# Editing a nanobody against a heme oxygenase

The target was a biliverdin-producing heme oxygenase from Erythrobacteraceae.

Target sequence: MSESLEPDRSKERRRQTLRLHLRGATAALHDRLDTAMRPPEDWRARGEYVRFLTTQYEARVPIEKWLFENAPEELTPPEQSPLLAHDIAALGAQLPARRVEFALKDKGDASMLGAAWVLAGSSLGNRAMLHDMRRVLPDQNQWPAAFLSSTAMTEFWQGLRPALEAPASVHDEELAEQAARQIFDHFLAVADAMRPQDRVEQTQ

Starting nanobody, numbered sequentially along the chain: EVQLVESGGGLVQAGGSLRLSCVASGITKRLGAMAWYRQPPGNERDWVATIGGGDIFYADSVKGRFTVSRDNAKNTLYLQMNSLEPEDTATYYCWDHMRDIWGQGTLVTVSS

Here is the predicted structure of the unmutated complex.
Amino acid sequence: MSESLEPDRSKERRRQTLRLHLRGATAALHDRLDTAMRPPEDWRARGEYVRFLTTQYEARVPIEKWLFENAPEELTPPEQSPLLAHDIAALGAQLPARRVEFALKDKGDASMLGAAWVLAGSSLGNRAMLHDMRRVLPDQNQWPAAFLSSTAMTEFWQGLRPALEAPASVHDEELAEQAARQIFDHFLAVADAMRPQDRVEQTQ
Amino acid sequence: EVQLVESGGGLVQAGGSLRLSCVASGITKRLGAMAWYRQPPGNERDWVATIGGGDIFYADSVKGRFTVSRDNAKNTLYLQMNSLEPEDTATYYCWDHMRDIWGQGTLVTVSS
Repeated sequence: MSESLEPDRSKERRRQTLRLHLRGATAALHDRLDTAMRPPEDWRARGEYVRFLTTQYEARVPIEKWLFENAPEELTPPEQSPLLAHDIAALGAQLPARRVEFALKDKGDASMLGAAWVLAGSSLGNRAMLHDMRRVLPDQNQWPAAFLSSTAMTEFWQGLRPALEAPASVHDEELAEQAARQIFDHFLAVADAMRPQDRVEQTQ
Repeated sequence: EVQLVESGGGLVQAGGSLRLSCVASGITKRLGAMAWYRQPPGNERDWVATIGGGDIFYADSVKGRFTVSRDNAKNTLYLQMNSLEPEDTATYYCWDHMRDIWGQGTLVTVSS
């Protein structure tokens, strides 16, 4: 239960914070995304790591470009795709083509905040993944990890908290939720298109 | 239209220093993340350093010798290169990752 800032309004149903609303409204998409964007099962397998990085890169580039061009600075996430570009190149792999486009349906600040929330949250697991990778690889043979080792998204998340931990109007909740769903759906579509799949082999 | 122009290359003795500039024109908002790459004669383009996204990263071969910085008021990216070695000989390019735009390059030759 959240706190009350207004005595009279606290007697009505308490409106949850924007963050709790977004989390509840997108929980199923979040679970699907975690499965679709899963880390390598074997961190020693260079090809699995390359696939993980290229999927992240292809998903993030169009979103980051659109937000950089359209969002207020305080709602523009730090660019992660240049770090992914470095890691992919350092592994001797090719960057994927920039074929995917992205744009939010609504350009208001509530929508930007919803999108920013998903992107900031998408990197919260990076430290744990970096730890797992480093446990299984010898120190002299570690993979490049600019993306996994970056702390910029954590700092960005901290900056979003005042807006996320406050309630928002019903209209703003709807706009933020719509934007969050667009980001999740985009990542899922890229992940599905990038999967090496039995269904492709079965249809030959 | 955004354009990138590198300058500051030239011939320098081993152990010497150079400072490269990359000037971005046509910017209407701000620079995003930028990178320096280099292409040694007859070889592929190699990453040197990235600035932006809240982080600065360097290739192992240049750590401690090269420093990336930028002046947002001038839309200019810099690469300070110290303790130059003959292996640093290359054409140096800046890359605006967000816009996928490269400069035309500036040649650095380090003689022994």

All structures and outcomes here are computational predictions, based on how a model rated each interface, and none was measured.

## 1. G54L/D100R

With G54L/D100R, predicted binding was far weaker than for the starting design, which remained the baseline. In the binder's CDR3, Asp100 had rested against target Arg98. Arginine gained a salt bridge to target Glu58 but put positive charge beside Arg98, which lost its hydrogen bonds to binder His97. Repulsion may have outweighed the new bridge, while Leu54 in CDR2 found no lasting partner.

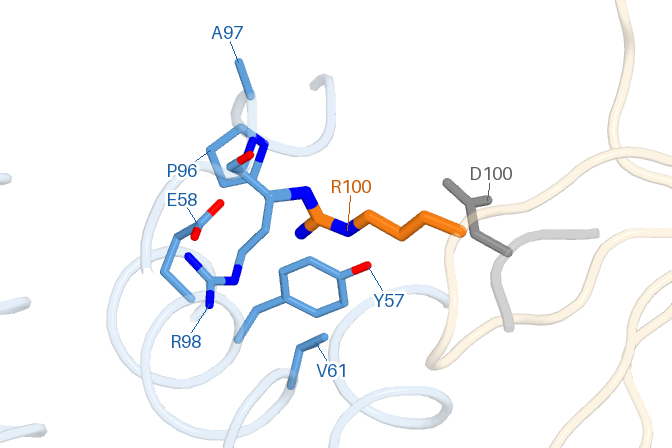
D100R near target Glu58 and Arg98, with the old side chain gray, the new one orange and target residues blue. The close-ups each come from a single predicted structure, whose polar contacts are dashed; the discussion ignores those that don't recur across predictions.

## 2. A33G/F57D

A33G/F57D gave a poorer predicted binder. In CDR1, Gly33 kept alanine's backbone hydrogen bond to target Glu79 but lost its packing against Glu79 and Pro82. Binder Phe57 had covered target Leu83 and Ala146, whereas aspartate reached only Leu83. Both edits removed nonpolar contact, so either could account for the loss.

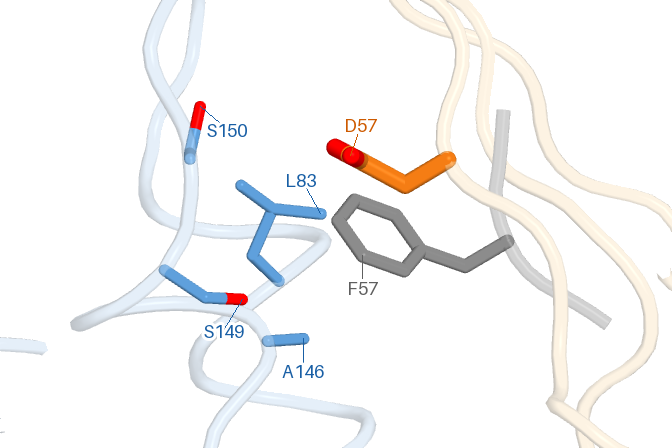
F57D with target Leu83, Ala146, Ser149 and Ser150.

## 3. G53V/F57S

The candidate carrying G53V/F57S scored below the baseline. Binder Ser57 touched target His86 but gave up phenylalanine's contacts with Leu83 and Ala146, a patch that probably prefers a hydrophobic partner. Binder Gly53 had grazed the target around Pro78 and Glu79, and valine there made no consistent contact.

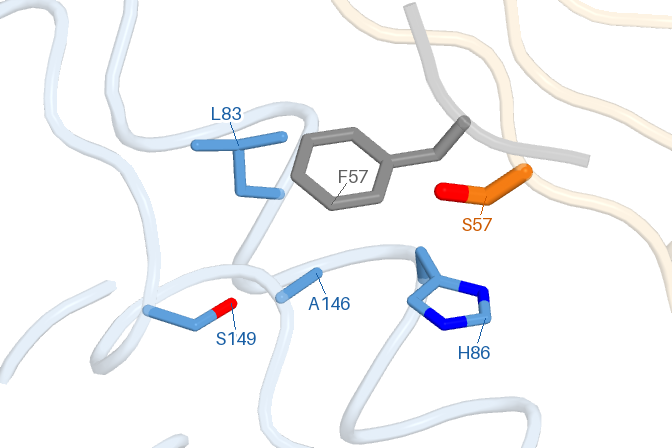
F57S beside target Leu83, His86 and Ala146.

## 4. R30V/G54S

R30V/G54S was predicted to be neutral and was not kept. In CDR1, Arg30 had lain against target Phe68 and Glu73, while valine only brushed Phe68. Binder Ser54 had no steady partner. Elsewhere, the binder's framework Trp47 gained contact with target Ala89, and binder His97 lost a hydrogen bond to target Arg98. These changes may have offset one another.

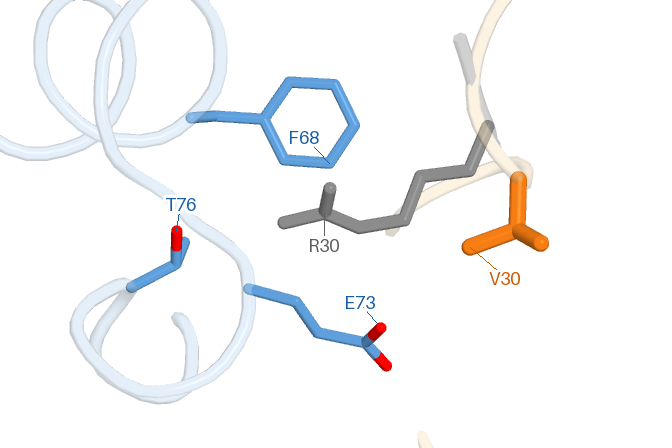
R30V with target Phe68, Glu73 and Thr76.

## 5. G53D/M98W

G53D/M98W was computed to be unfavorable. Binder Trp98 retained methionine's contacts with target Glu64, Lys65, Phe68 and Glu79, adding Pro82 and a hydrogen bond to Glu79. However, target Arg98 lost hydrogen bonds to binder residues 97 and 98, and binder Asp53 brought negative charge close to target Glu79. That repulsion was a plausible cost, though the edits' effects could not be separated.

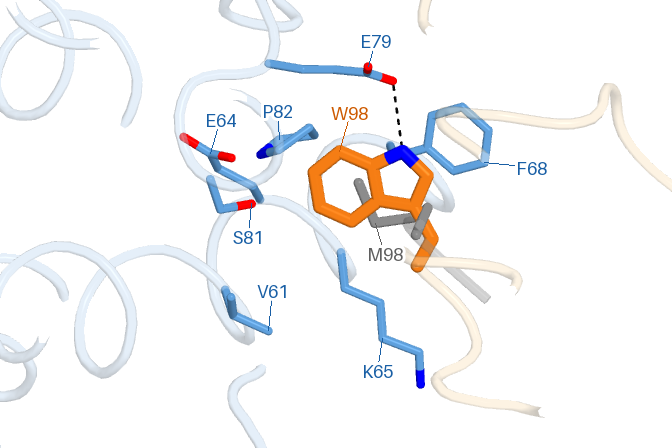
M98W among target Glu64, Lys65, Phe68, Glu79 and Pro82.

## 6. L31P/H97L

Predicted binding was weaker with L31P/H97L. Binder Leu97 still met target Ser81 and Pro82, but its aliphatic side chain could not replace histidine's hydrogen bonds to Tyr57 and Arg98. Binder position 31 only skimmed target Phe68 before and after, and neighboring Arg30 gained hydrogen bonds to the target backbone. Losing the histidine ring seemed the likelier cause.

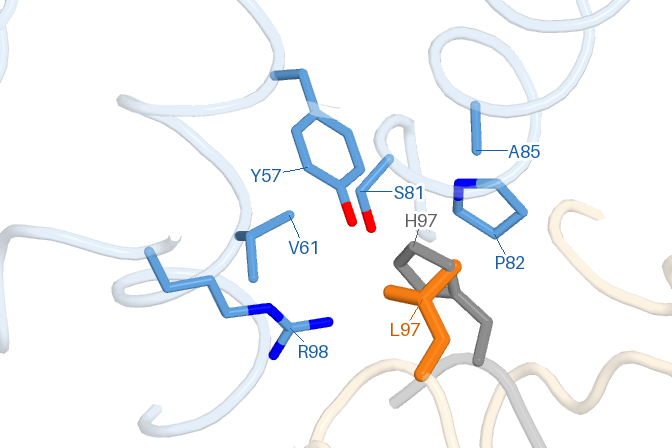
H97L with target Tyr57, Ser81, Pro82 and Arg98.

## 7. D55V/M98E

D55V/M98E was predicted to be strongly deleterious, and the model could not place the binder reliably. In the baseline, binder Asp55 hydrogen-bonded to target Ser150, which valine's side chain cannot do. Binder Met98 lay against target Phe68, Glu64 and Glu79, so a glutamate there would presumably have faced repulsion from those acids.

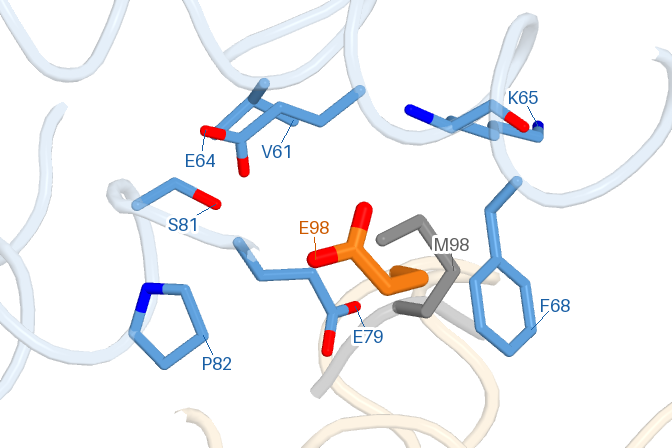
M98E with target Glu64, Lys65, Phe68 and Glu79.

## 8. G54R/D100K

G54R/D100K scored far below the baseline. Binder Arg54 formed a salt bridge with target Glu155, but Lys100 kept only a trace of aspartate's contact with target Arg98, and binder His97 lost its hydrogen bonds to that arginine. The parallel with candidate 1 suggested that positive charge at binder position 100 disturbed this region, although both candidates also added bulk at 54.

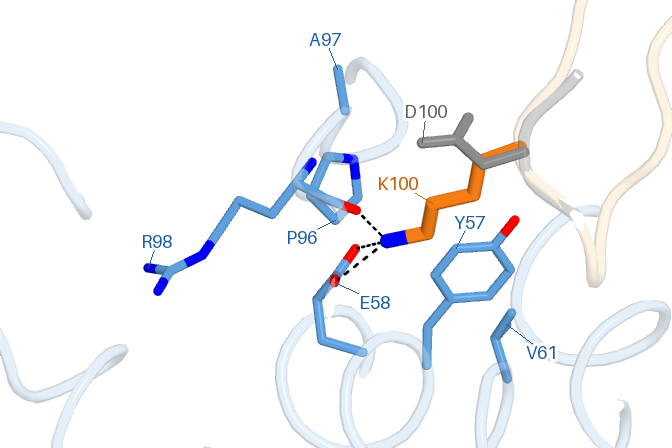
D100K near target Tyr57, Glu58 and Arg98, with the old binder laid onto the new pose.

## 9. D55W/H97F

D55W/H97F gave a better predicted binder and became the baseline. Binder Trp55 traded aspartate's hydrogen bond to target Ser150 for contact with Pro82 and Leu83. Binder Phe97 gave up histidine's hydrogen bonds and lay against target Ser81, Pro82 and Ala85. Burying the surface around Pro82 under aromatic rings may have repaid the lost polar bonds.

The binder also shifted. Its Lys29 gained a hydrogen bond to target Thr76 and its Arg30 a salt bridge to Glu73, while its Trp47 and Asp100 lost contact with target His86 and Arg98, respectively.

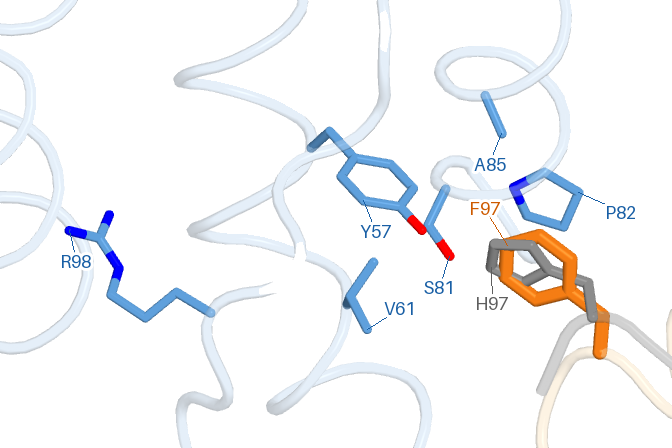
H97F with target Tyr57, Ser81, Pro82, Ala85 and Arg98.

## 10. R30I/F97G

R30I/F97G made predicted binding much weaker than the new baseline's, leaving no trustworthy model of the complex. Isoleucine could not supply binder Arg30's salt bridges to target Glu73 and Glu79, and glycine removed the ring that had covered target Ser81, Pro82 and Ala85. Since candidate 4 had tolerated losing Arg30, the ring was the stronger suspect.

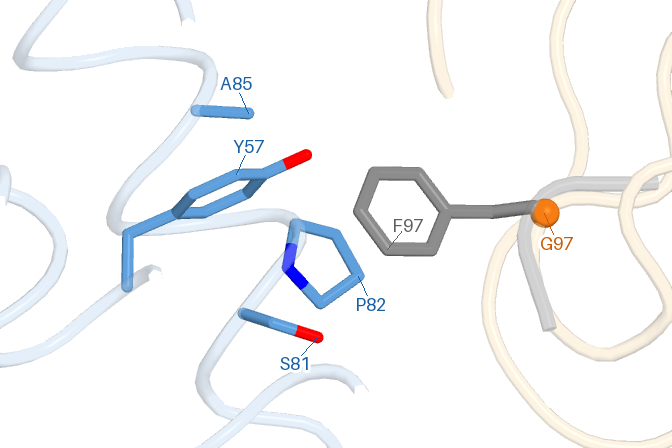
F97G laid onto the earlier design's pose, with target Ser81, Pro82 and Ala85.

## 11. F97L/R99Y

F97L/R99Y was computed to be highly unfavorable, and the binder's placement was uncertain. Binder Arg99 had leaned on target Phe68 and formed a salt bridge with Glu69, a pairing unavailable to neutral tyrosine. Leucine kept binder position 97 hydrophobic but lacked a flat ring. Either loss could have mattered.

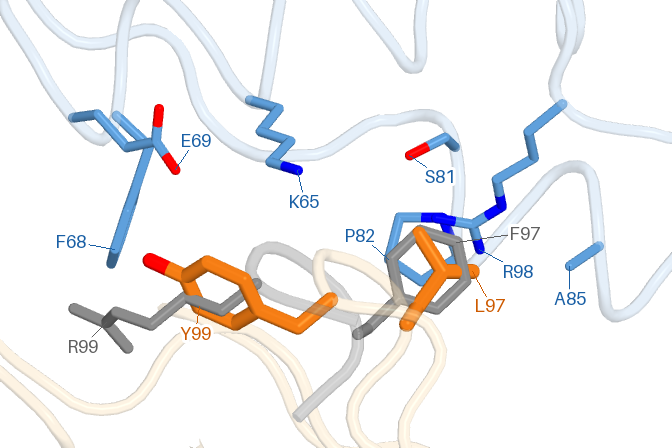
F97L/R99Y with target Phe68, Glu69, Ser81 and Pro82.

## 12. F97A/D100E

The F97A/D100E candidate was a far poorer predicted binder, with no dependable bound structure. Binder Asp100 had made only glancing contact with target Lys65, and glutamate preserved its charge. Shrinking binder Phe97 to alanine was the more drastic edit and probably left target Ser81, Pro82 and Ala85 uncovered.

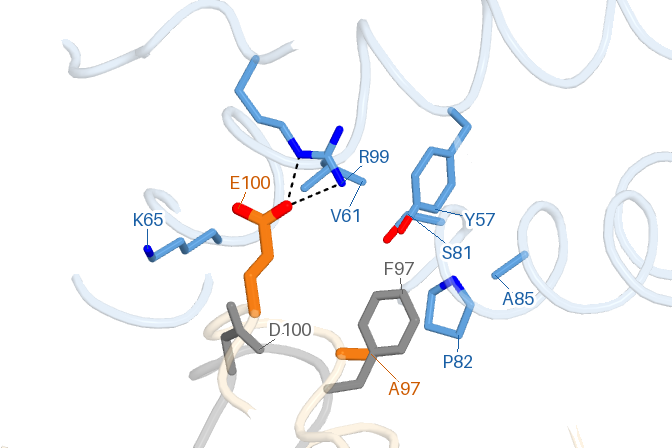
F97A/D100E with target Lys65, Ser81, Pro82 and Ala85.

## 13. K29D/G32N

For K29D/G32N, predicted binding was far weaker, and the model settled on no convincing arrangement. Binder Lys29 had hydrogen-bonded to target Thr76 and the backbone of Phe68 and Ala71. Lysine can donate to backbone carbonyls, which a short, negative aspartate would tend to repel. Asparagine might also have crowded the spot where binder Gly32 approached target Phe68 and Glu79.

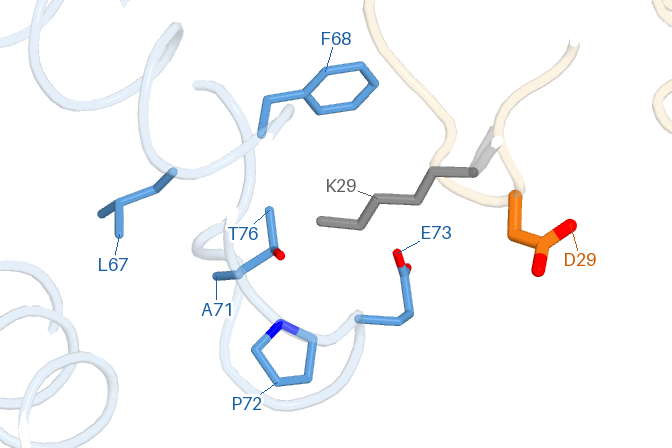
K29D laid onto the earlier design's pose, with target Phe68, Ala71, Glu73 and Thr76.

## 14. R30L/G53S

R30L/G53S was predicted to be beneficial, and both edits entered the baseline. Binder Leu30 lost arginine's salt bridges and only grazed target Phe68 and Glu73, while binder Ser53, like glycine, had no steady partner. Binder Phe97 gained a backbone hydrogen bond to target Arg98, but binder Arg99 lost its bridge to target Glu69. These contacts did not readily explain the improvement.

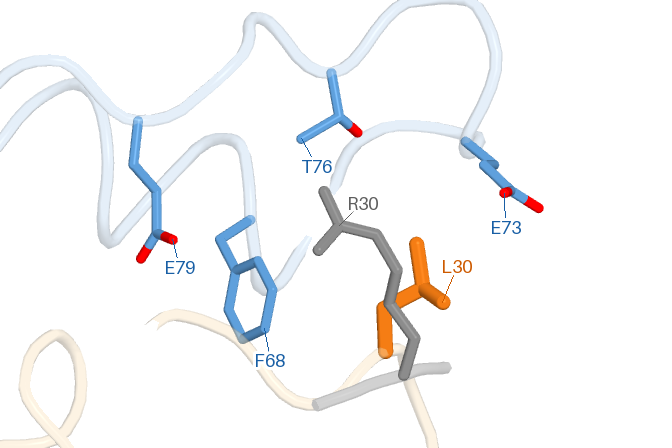
R30L with target Phe68, Glu73, Thr76 and Glu79.

## 15. F57L/F97D/D100F

F57L/F97D/D100F scored far below the updated baseline. Although the binder moved, its Leu57 kept phenylalanine's contacts with target Leu83, His86 and Ala146, which pointed to CDR3 as the problem. There, Asp97 retained target Pro82 but lost Ser81, Ala85 and the backbone bond to Arg98, and binder Phe100 lost aspartate's contact with that arginine. Charge against the target proline was probably a poor substitute for a ring.

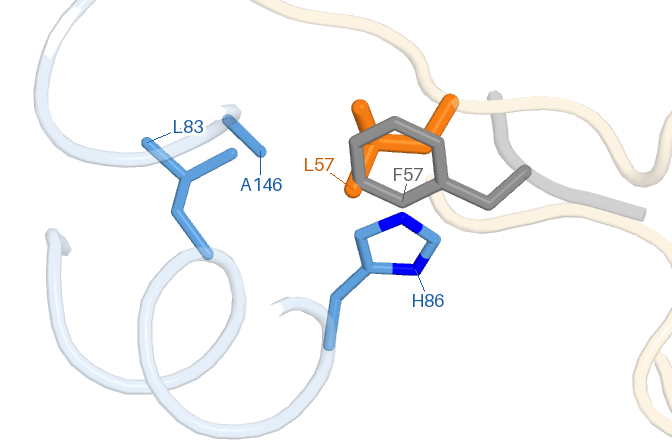
F57L with target Leu83, His86 and Ala146.

## 16. L30R/F57L/M98W

With L30R/F57L/M98W, predicted binding was stronger, and this candidate became the baseline. The binder's restored Arg30 hydrogen-bonded to target Thr76 and the backbone of Phe68 and Ala71. Binder Leu57 preserved phenylalanine's contacts, while Trp98 kept methionine's packing and reached target Val61, losing a backbone bond to Arg98.

Binder Phe97 slipped off target Ala85, but binder Ser53 now engaged target Pro78 and Glu79. Trp98 had also appeared in candidate 5, so its value may depend on its neighbors, or Asp53 may have masked it there.

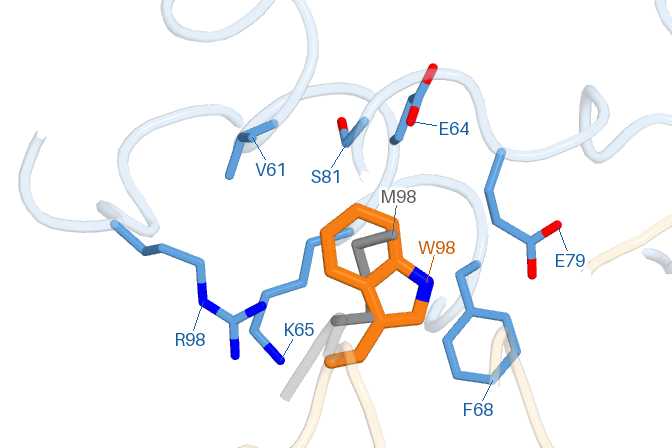
M98W among target Val61, Glu64, Lys65, Phe68 and Glu79.

## 17. K29S/R30M/F97V

K29S/R30M/F97V was predicted to be severely deleterious, and no reliable complex emerged. Binder Lys29 and Arg30 had together bonded to the target backbone at Phe68, Glu69 and Ala71. Serine was probably too short to do so, and methionine lacks a side-chain donor. Valine also removed the binder's ring from target Ser81 and Pro82, so no single edit could be blamed.

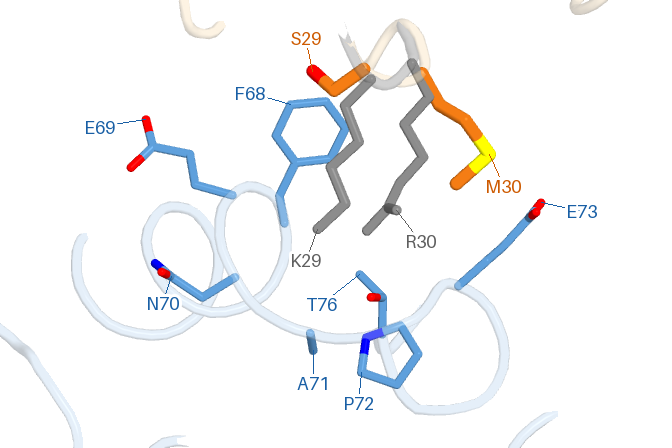
K29S/R30M laid onto the earlier design's pose, with target Phe68, Glu69, Ala71 and Thr76.

## What the predictions favored

Candidate 16 was the best design overall, a far better predicted binder than the start, with a confidently modelled interface. Its net edits were G53S/D55W/F57L/H97F/M98W.

Final sequence: EVQLVESGGGLVQAGGSLRLSCVASGITKRLGAMAWYRQPPGNERDWVATIGSGWILYADSVKGRFTVSRDNAKNTLYLQMNSLEPEDTATYYCWDFWRDIWGQGTLVTVSS

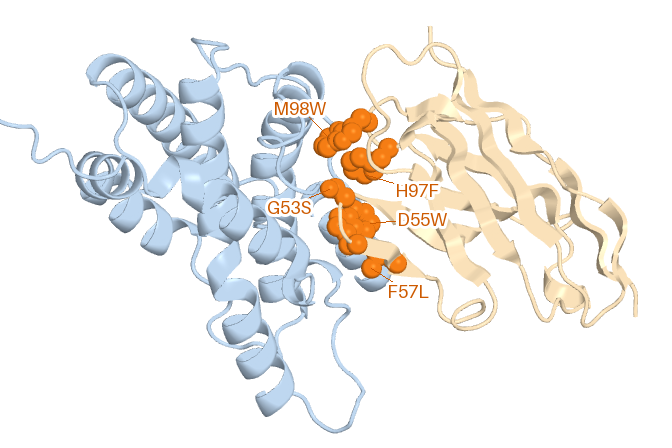
The whole final complex, with the target pale blue, the binder pale orange and side chains that differ from the start as orange spheres.

Because edits always came in combination, the preferences at each position are inferences. The clearest was for an aromatic ring at binder position 97, against target Ser81 and Pro82. Around it, the predictions favored large hydrophobic binder residues: tryptophan at 55 over target Pro82 and Leu83, leucine or phenylalanine at 57 against Leu83, His86 and Ala146, and tryptophan or methionine at 98 beside Phe68.

They also favored a long hydrogen-bond donor, lysine, at binder position 29, facing the target backbone around Ala71. Binder Arg30 joined in but was replaceable. The binder's small Ala33 and Ser53 made backbone hydrogen bonds to target Glu79, and its Trp47 rested on target His86.

The predictions disfavored candidates with a nonaromatic residue at binder position 97, a small polar one at 57, or an acid at 29, 53 or 98. They likewise argued against combining bulk at 54 with positive charge at 100, next to target Arg98.